# Substitutions in a minibinder against a Paracoccus blue-light sensor

The target is a Paracoccus protein of the "sensors of blue-light using FAD" family.

Target sequence: MNAHSFVLYRSETSLTPKSDVTRAMIGCARRSNLEQSLTGFLHHDDGIFFHWLEGDGDNLSLTMERIGRDPRHRNLVTLASGPLPQRRFPDCPMGYSTQSDYSLLRWMADHAVTVREQSAYAMALLSFLEERAGTPGHCQTGSQPSRSIWRAKASM

Starting binder: SWKKQQKEELKILALLVKRFRERKKEENPEVEEDDKEAFVVPPAKEGDEDEYEVKAVKAKEIPAIKKKFKVLPPP

Structure prediction before any mutation:
């Protein structure tokens, strides 16, 4: 059993969903996460980021420091963090969805989500992100390249 | 504490609600404005089971919902 950690955070951004600038940021984040063996999922809804990151605790801590200094978002709040016995997004170095893929508000209303208690709110957000990751097209695996898989095996 | 963070999360939800409403006004011109999908997070008395729950409504229901919460006298 590997001793991993997770962070769920929320931040505000002026980036436009699926713009060239946003796609470049996602690409850079995906490459960094592959190098650090981090996995996770980012939902981008009307100027708000909700992001689950997981993996080795030291690498995750360094990555969160870098994220906290990134000027492409502000008002970063950690909603939950802690030890993680098993990855929740094992095939997803940097998943990405937006409000046009699925509205977070609609999902929250369907599941009677409330902000009254921290743990229930955070777990609801995780469940939302897991559903987004289960939808085809929102995740790329770091260990499942398309047709040239032999070249990726040594770097993992 | 969570009470402080809860206030900040309510501000985030209010932004999302506002922006969802603005986006739907622009995206669905063939649907009558009153029938468009919207959301509310009703302020409620502490301990109310509906406290800060995200609820789906039609846009026409918003004024009545806001009036209901305004009729309570302030403490």
């Amino acid at each position: 059993m590997n001793a991993h950690s997770f962070v769920l955070y929320r931040s505000e951004t002026s980036l436009t969903p699926k713009s060239d600038v946003t796609r470049a940021m996602i690409g850079c984040a995906r490459r960094s996460n592959l190098e650090q063996s981090l996995t996770g999922f980012l939902h981008h809804d009307d100027g708000i980021f909700f992001h689950w990151l997981e993996g080795d605790g030291d690498n995750l801590s360094l990555t969160m420091e870098r994220i906290g200094r990134d000027p492409r978002h502000r008002n970063l709040v950690t909603l939950a963090s802690g030890p993680l016995p098993q990855r929740r997004f094992p095939d997803c170095p940097m998943g990405y969805s937006t409000q046009s893929d699925y509205s977070l508000l609609r999902w929250m209303a369907d599941h009677a989500v409330t902000v009254r208690e921290q743990s229930a709110y955070a777990m609801a957000l995780l469940s939302f992100l897991e559903e987004r990751a289960g939808t085809p097209g929102h995740c790329q695996t770091g260990s499942q390249p398309s047709r040239s898989i032999w070249r990726a095996k040594a770097s993992m | 504490s969570w009470k402080k963070q809860q206030k900040e999360e309510l501000k985030i939800l209010a932004l999302l609600v506002k922006r969802f409403r603005e986006r739907k006004k622009e995206e669905n011109p063939e649907v009558e404005e009153d029938d468009k999908e919207a959301f509310v997070v009703p302020p409620a008395k502490e301990g109310d089971e509906d406290e800060y729950e995200v609820k789906a409504v039609k846009a026409k229901e918003i004024p009545a919902i806001k009036k209901k919460f305004k009729v309570l006298p302030p403490p």

All structures and changes in binding described here are predicted, not measured.

## 1. Arginine in place of Glu53

Might arginine in place of the binder's loop residue Glu53 be expected to weaken binding?

Result: No; predicted binding is similar, and the starting design remains the baseline. Glutamate rests against target Ala112, whereas arginine rests against Thr114. Neither forms a salt bridge, which may explain why reversing the charge matters little.

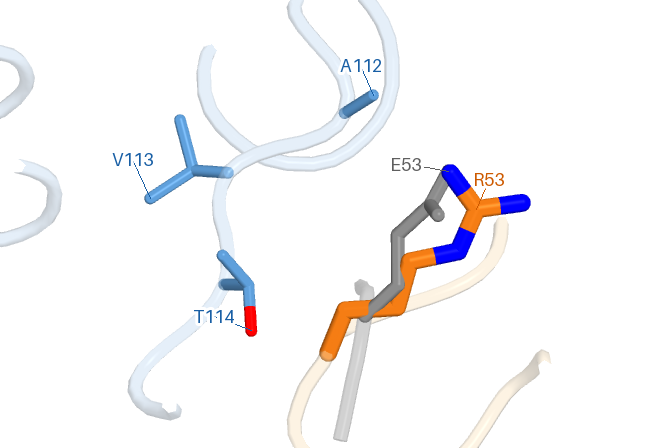
Arginine (orange) in place of Glu53 (gray), with target Ala112, Val113 and Thr114 in blue. In every panel, a dashed line is a polar contact in that particular model; only those that persist from model to model count as bonds in the text.

## 2. Aspartate in place of Val54

Imagine the binder's loop with aspartate in place of Val54. How would affinity compare?

Result: Predicted affinity is far lower, so valine stays. Valine sits against target Met108 and Ala109 and shares a backbone hydrogen bond with Val113. Aspartate holds no lasting contact, the binder shifts, and its Glu37 loses a salt bridge to target Arg106. This nonpolar patch probably accommodates a charge poorly.

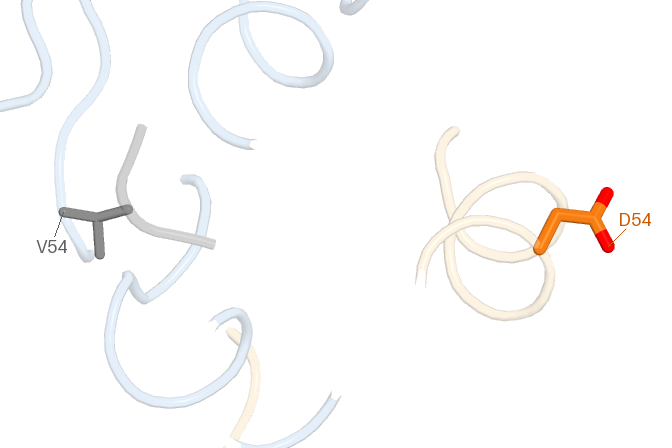
Aspartate in place of Val54, with the old binder laid onto the new pose and no target residue close enough to draw.

## 3. Phenylalanine in place of Leu16

Would you keep or drop phenylalanine in place of Leu16, in the binder's first helix?

Result: Drop it; predicted binding suffers greatly. Leucine fits among target Asp45, Ile48, Phe50 and Leu105. The ring may be too bulky for that space, but the variant cannot be placed reliably on the target, so its contacts are unknown.

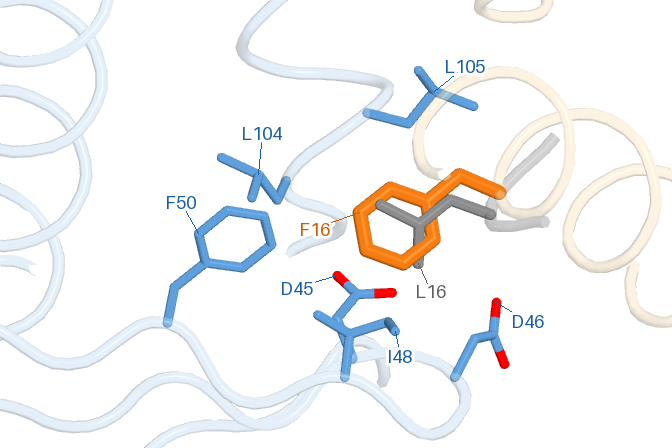
Phenylalanine in place of Leu16, with target Asp45, Ile48, Phe50 and Leu105.

## 4. Tyrosine in place of Phe20

Is tyrosine in place of Phe20, in the binder's first helix, enhancing, neutral or detrimental?

Result: Enhancing, by prediction, and this variant becomes the baseline. Tyrosine preserves the ring's contact with target Leu105 and adds a hydrogen bond to Arg106, a plausible source of the gain. Meanwhile, binder Tyr52 loses a hydrogen bond to target Thr114 and its packing against Val115.

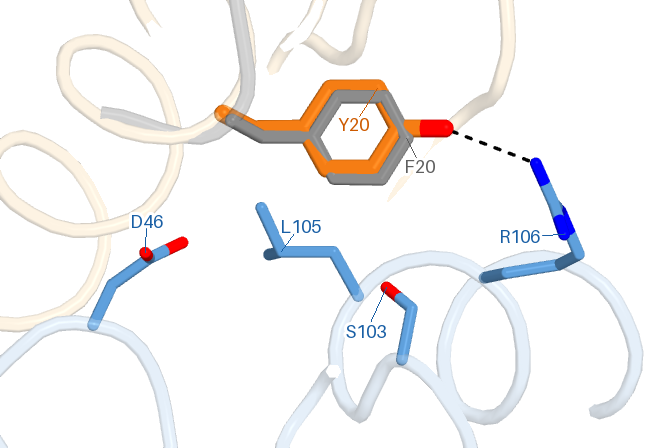
Tyrosine in place of Phe20, with target Asp46, Ser103, Leu105 and Arg106.

## 5. Methionine in place of Gln5

Might methionine in place of Gln5, early in the same binder helix, give poorer binding?

Result: No; expected binding is about the same, and glutamine stays. Both side chains touch target Val77. The more hydrophobic methionine also reaches Leu79, without evident benefit.

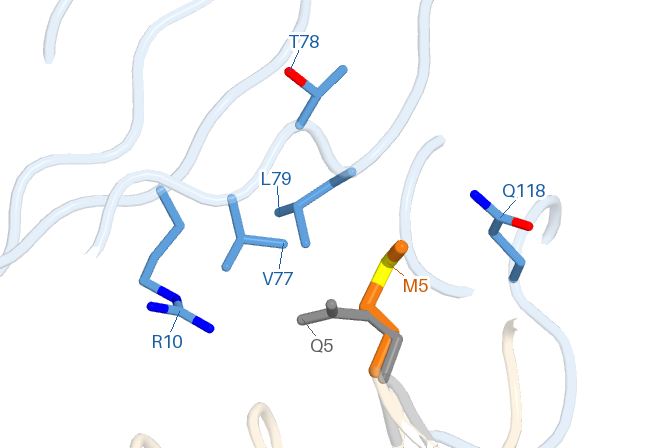
Methionine in place of Gln5, with target Arg10, Val77, Leu79 and Gln118.

## 6. Tryptophan in place of Val54

Suppose the binder's loop carries tryptophan in place of Val54. How would affinity compare with the baseline?

Result: Computed affinity is much lower, and valine is retained. Tryptophan still touches target Met108 and Ala109, but lies against Val113 without the backbone hydrogen bond. Hydrogen bonds from binder Tyr52 to target Val115 and from binder Tyr20 to target Arg106 also disappear. Despite some new contacts elsewhere, the large ring seems to disturb the fit.

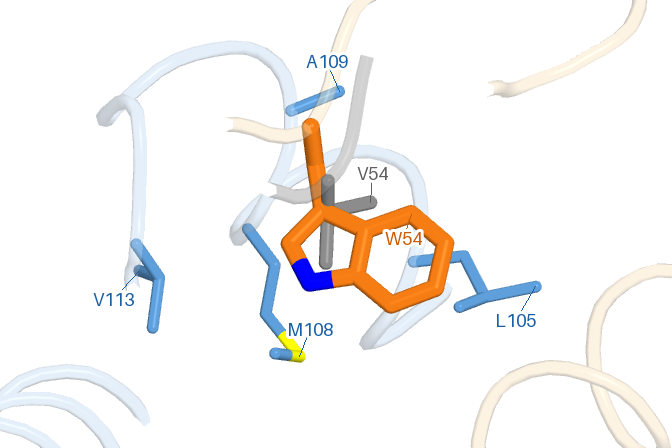
Tryptophan in place of Val54, with target Leu105, Met108, Ala109 and Val113.

## 7. Tyrosine in place of Phe39

Would you keep or drop tyrosine in place of Phe39, on the binder's first strand?

Result: Drop it; modelled binding is far weaker. Either ring contacts target Leu105, Arg106 and Ala109, but with tyrosine, Arg106 loses its hydrogen bond to binder Tyr20 and its salt bridge to binder Glu37. The added hydroxyl may unsettle this polar arrangement.

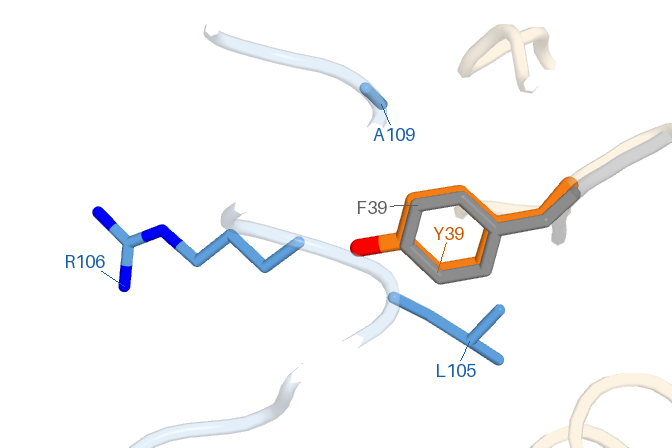
Tyrosine in place of Phe39, with target Leu105, Arg106 and Ala109.

## 8. Tryptophan in place of Gly47

How would you classify tryptophan in place of the binder's loop residue Gly47: enhancing, neutral or detrimental?

Result: Strongly detrimental to predicted affinity, so glycine stays. Neither residue has a stable contact with the target, although binder Glu49 now pairs with target Arg116 while binder Glu51 stops packing against it. The contacts do not readily explain the loss; the loop may need glycine's backbone freedom.

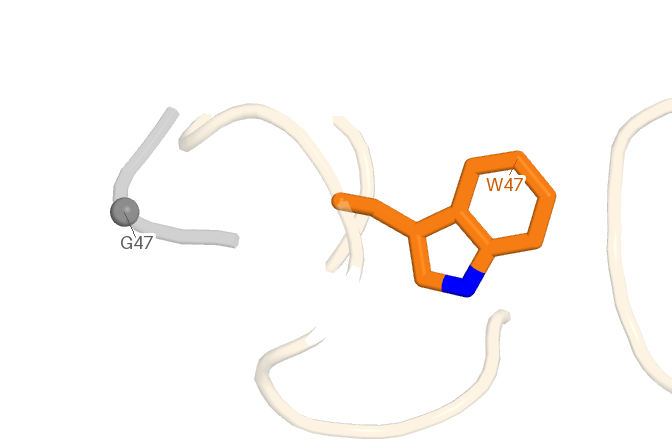
Tryptophan in place of Gly47, with the old binder laid onto the new pose and no target residue within drawing range.

## 9. Valine in place of Glu53

Would valine in place of Glu53, in the binder's loop, be expected to weaken binding?

Result: No; computed binding is comparable, and the baseline stands. Valine touches target Ala112 and Thr114, as glutamate does in this baseline. Backbone hydrogen bonds from binder Tyr52 and Val54 to target Val115 and Val113 are lost, suggesting that their loss alone does not explain the outcomes at position 54.

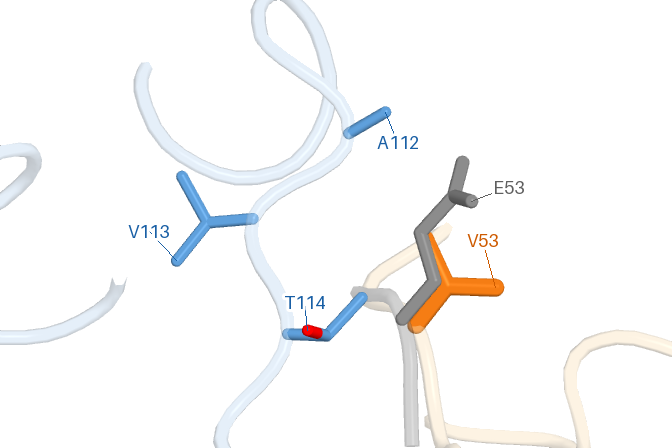
Valine in place of Glu53, with target Ala112, Val113 and Thr114.

## 10. Phenylalanine in place of Glu9

Picture the binder's first helix with phenylalanine in place of Glu9. How would affinity compare?

Result: Predicted affinity falls steeply, and the substitution is discarded. Glutamate forms a salt bridge with target Arg10 and a hydrogen bond with Tyr121. Phenylalanine gives up both while adding nonpolar contacts with target Met108, Val115 and Leu125. The binder shifts, and its Trp2 loses hydrogen bonds to the target backbone at Val115 and Arg116. Accommodating the ring probably costs more than its contacts return.

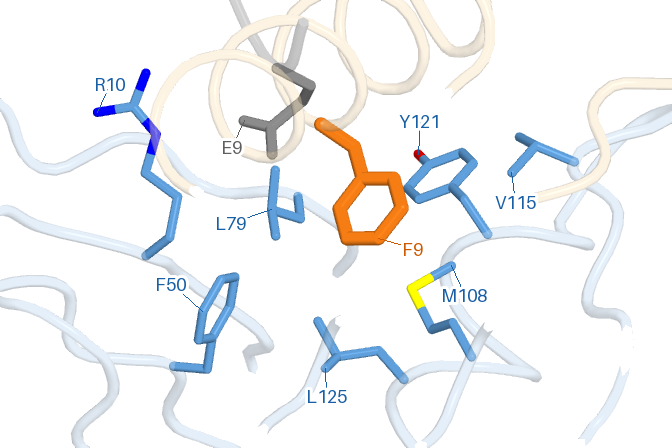
Phenylalanine in place of Glu9, with target Arg10, Met108, Val115, Tyr121 and Leu125.

## 11. Serine in place of Leu16

Would you keep or drop serine in place of the binder's helical Leu16?

Result: Drop it; binding is expected to suffer. Serine retains the contact with target Leu105 but loses those with Asp45, Ile48 and Phe50. A small polar side chain probably leaves this largely hydrophobic space underfilled.

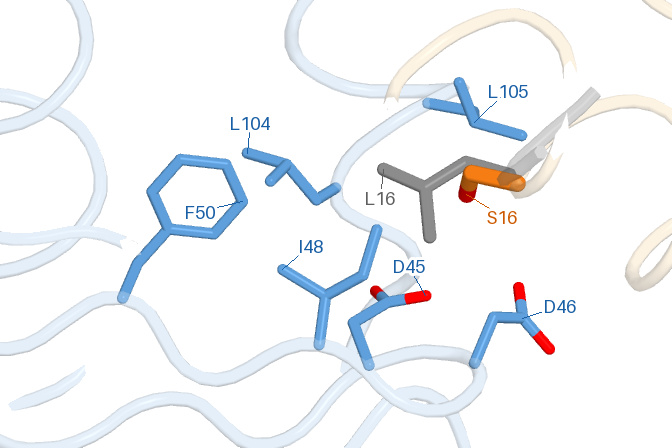
Serine in place of Leu16, with target Asp45, Ile48, Phe50 and Leu105.

## 12. Phenylalanine in place of Leu16, alongside Tyr20

With Tyr20 now in the binder's helix, is phenylalanine in place of Leu16 enhancing, neutral or detrimental?

Result: Severely detrimental in the prediction, so leucine stays. The ring touches all of leucine's target partners, plus Asp46 and Leu104. Touching more residues need not mean fitting better, and here it may reflect crowding.

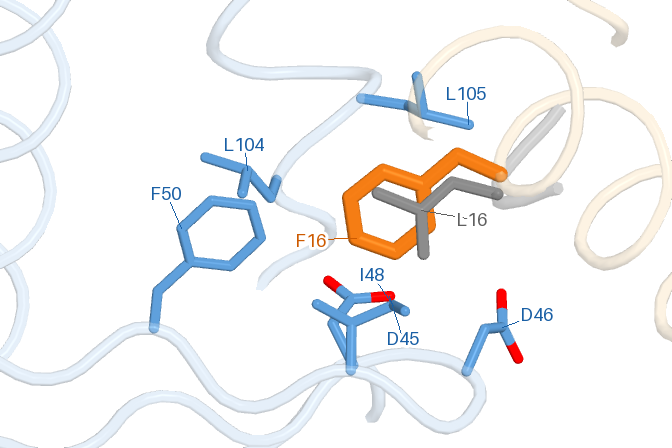
Phenylalanine in place of Leu16, with target Asp45, Asp46, Ile48, Phe50, Leu104 and Leu105.

## 13. Phenylalanine in place of Glu37

Might phenylalanine in place of Glu37, on the binder's first strand, give poorer binding?

Result: Yes, much poorer binding is expected, and glutamate remains. The ring lies against target Leu105 and Arg106 but cannot replace the salt bridge to Arg106. Binder Tyr20 loses its hydrogen bond to that arginine, and binder Phe39 parts from target Arg106 and Ala109. The negative charge may hold the arginine in position for its other partners.

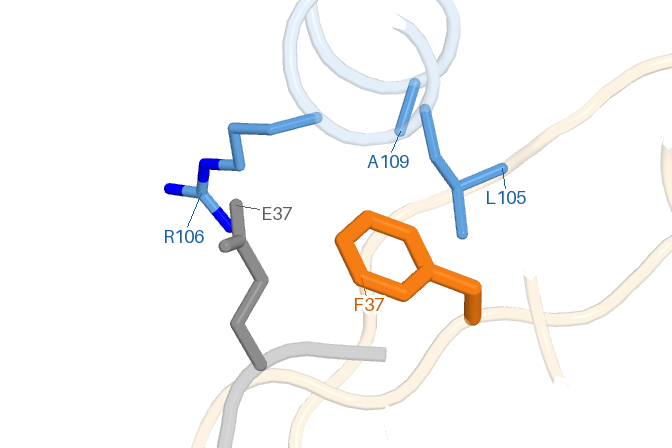
Phenylalanine in place of Glu37, with the old binder laid onto the new pose beside target Leu105, Arg106 and Ala109.

## 14. Asparagine in place of Glu9

Imagine asparagine in place of Glu9 in the binder's first helix. How would affinity compare?

Result: Predicted affinity is higher, and this variant becomes the baseline. Asparagine still touches target Tyr121, but trades the hydrogen bond to it, the Arg10 salt bridge and the Leu79 contact for a hydrogen bond to Gln118. Binder Gln5 now meets target Gln118, and binder Glu51 hydrogen-bonds to target Thr114. Binder Trp2 loses its hydrogen bonds to the target backbone and settles against Arg116. A compact polar side chain may suit this site, though the gain cannot be assigned to one contact.

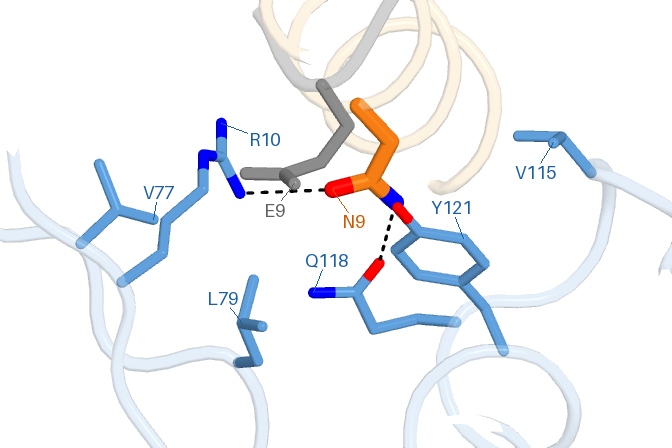
Asparagine in place of Glu9, with target Arg10, Leu79, Gln118 and Tyr121.

## 15. Isoleucine in place of Glu53

Would you keep or drop isoleucine in place of Glu53 in the binder's loop?

Result: Either way, predicted binding hardly shifts; the baseline keeps glutamate. Both residues contact target Ala112 and Thr114, and a new contact between binder Leu13 and target Tyr121 brings no clear advantage. Side-chain chemistry again seems to matter little here.

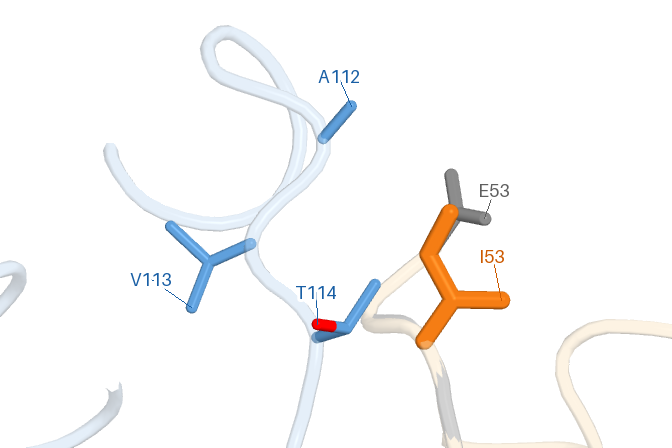
Isoleucine in place of Glu53, with target Ala112, Val113 and Thr114.

## 16. Aspartate in place of Gly47

Is aspartate in place of the binder's loop residue Gly47 enhancing, neutral or detrimental?

Result: Highly detrimental to modelled binding, so glycine is kept. Glycine makes no persistent target contact, and the variant has no dependable bound structure, so contacts offer no explanation. That both aspartate and tryptophan fare badly suggests the loop's shape depends on glycine.

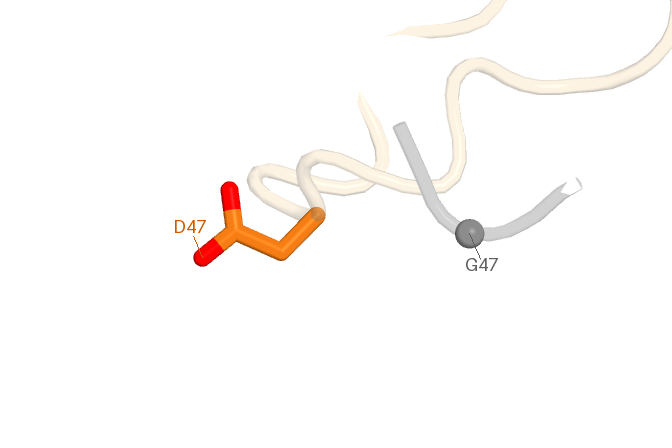
Aspartate in place of Gly47, with the variant laid onto the earlier pose and no target residue near enough to show.

## 17. Valine in place of Phe39

Might valine in place of Phe39, on the binder's first strand, be expected to weaken binding?

Result: Yes, far weaker binding is predicted, and phenylalanine stays. Its ring spans target Leu105, Arg106 and Ala109. Valine may be too short to cover that surface, though the variant's placement is too uncertain to confirm this.

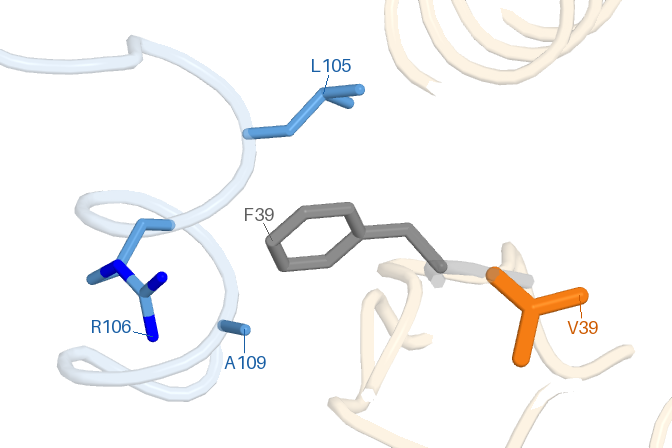
Valine in place of Phe39, with the variant laid onto the earlier pose beside target Leu105, Arg106 and Ala109.

## What the predictions favor

The best design carries tyrosine in place of Phe20 and asparagine in place of Glu9. It is predicted to bind far better than the starting binder, with a confidently modelled interface.

Final binder: SWKKQQKENLKILALLVKRYRERKKEENPEVEEDDKEAFVVPPAKEGDEDEYEVKAVKAKEIPAIKKKFKVLPPP

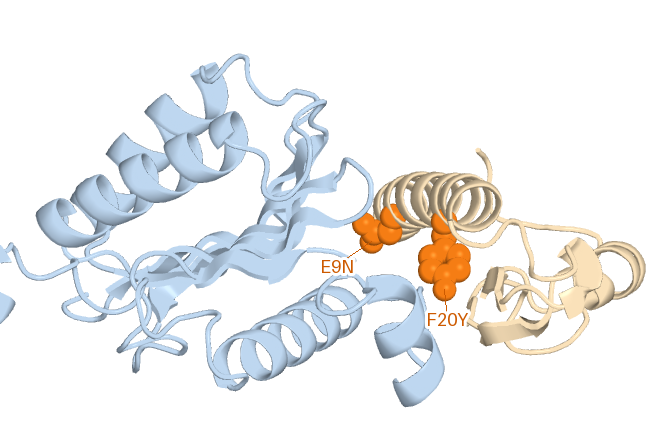
The final complex, with the target pale blue, the binder pale orange, and binder Asn9 and Tyr20 as orange spheres.

The predictions favor closely fitted nonpolar side chains on the target surface formed by Ile48, Phe50, Leu105, Met108 and Ala109. Binder Leu16, Phe39 and Val54 appear central, with the untested Leu13 and Val17 alongside. Leucine is preferred to serine or phenylalanine at 16, a plain aromatic ring to tyrosine or valine at 39, and a small hydrophobic residue to aspartate or tryptophan at 54.

Around that core, they favor polar partners: binder Glu37 pairing with target Arg106, and binder Asn9 hydrogen-bonding to target Gln118. Tyrosine is preferred at binder position 20, against target Leu105, although its hydrogen bond to Arg106 is not seen in the final model.

Binder position 53 tolerates charged and branched nonpolar residues, and position 5 accepts methionine, all without predicted gain. The predictions argue against introducing bulky rings at binder positions 9, 16, 37 and 54, and against replacing Gly47, even though it has no stable contact with the target.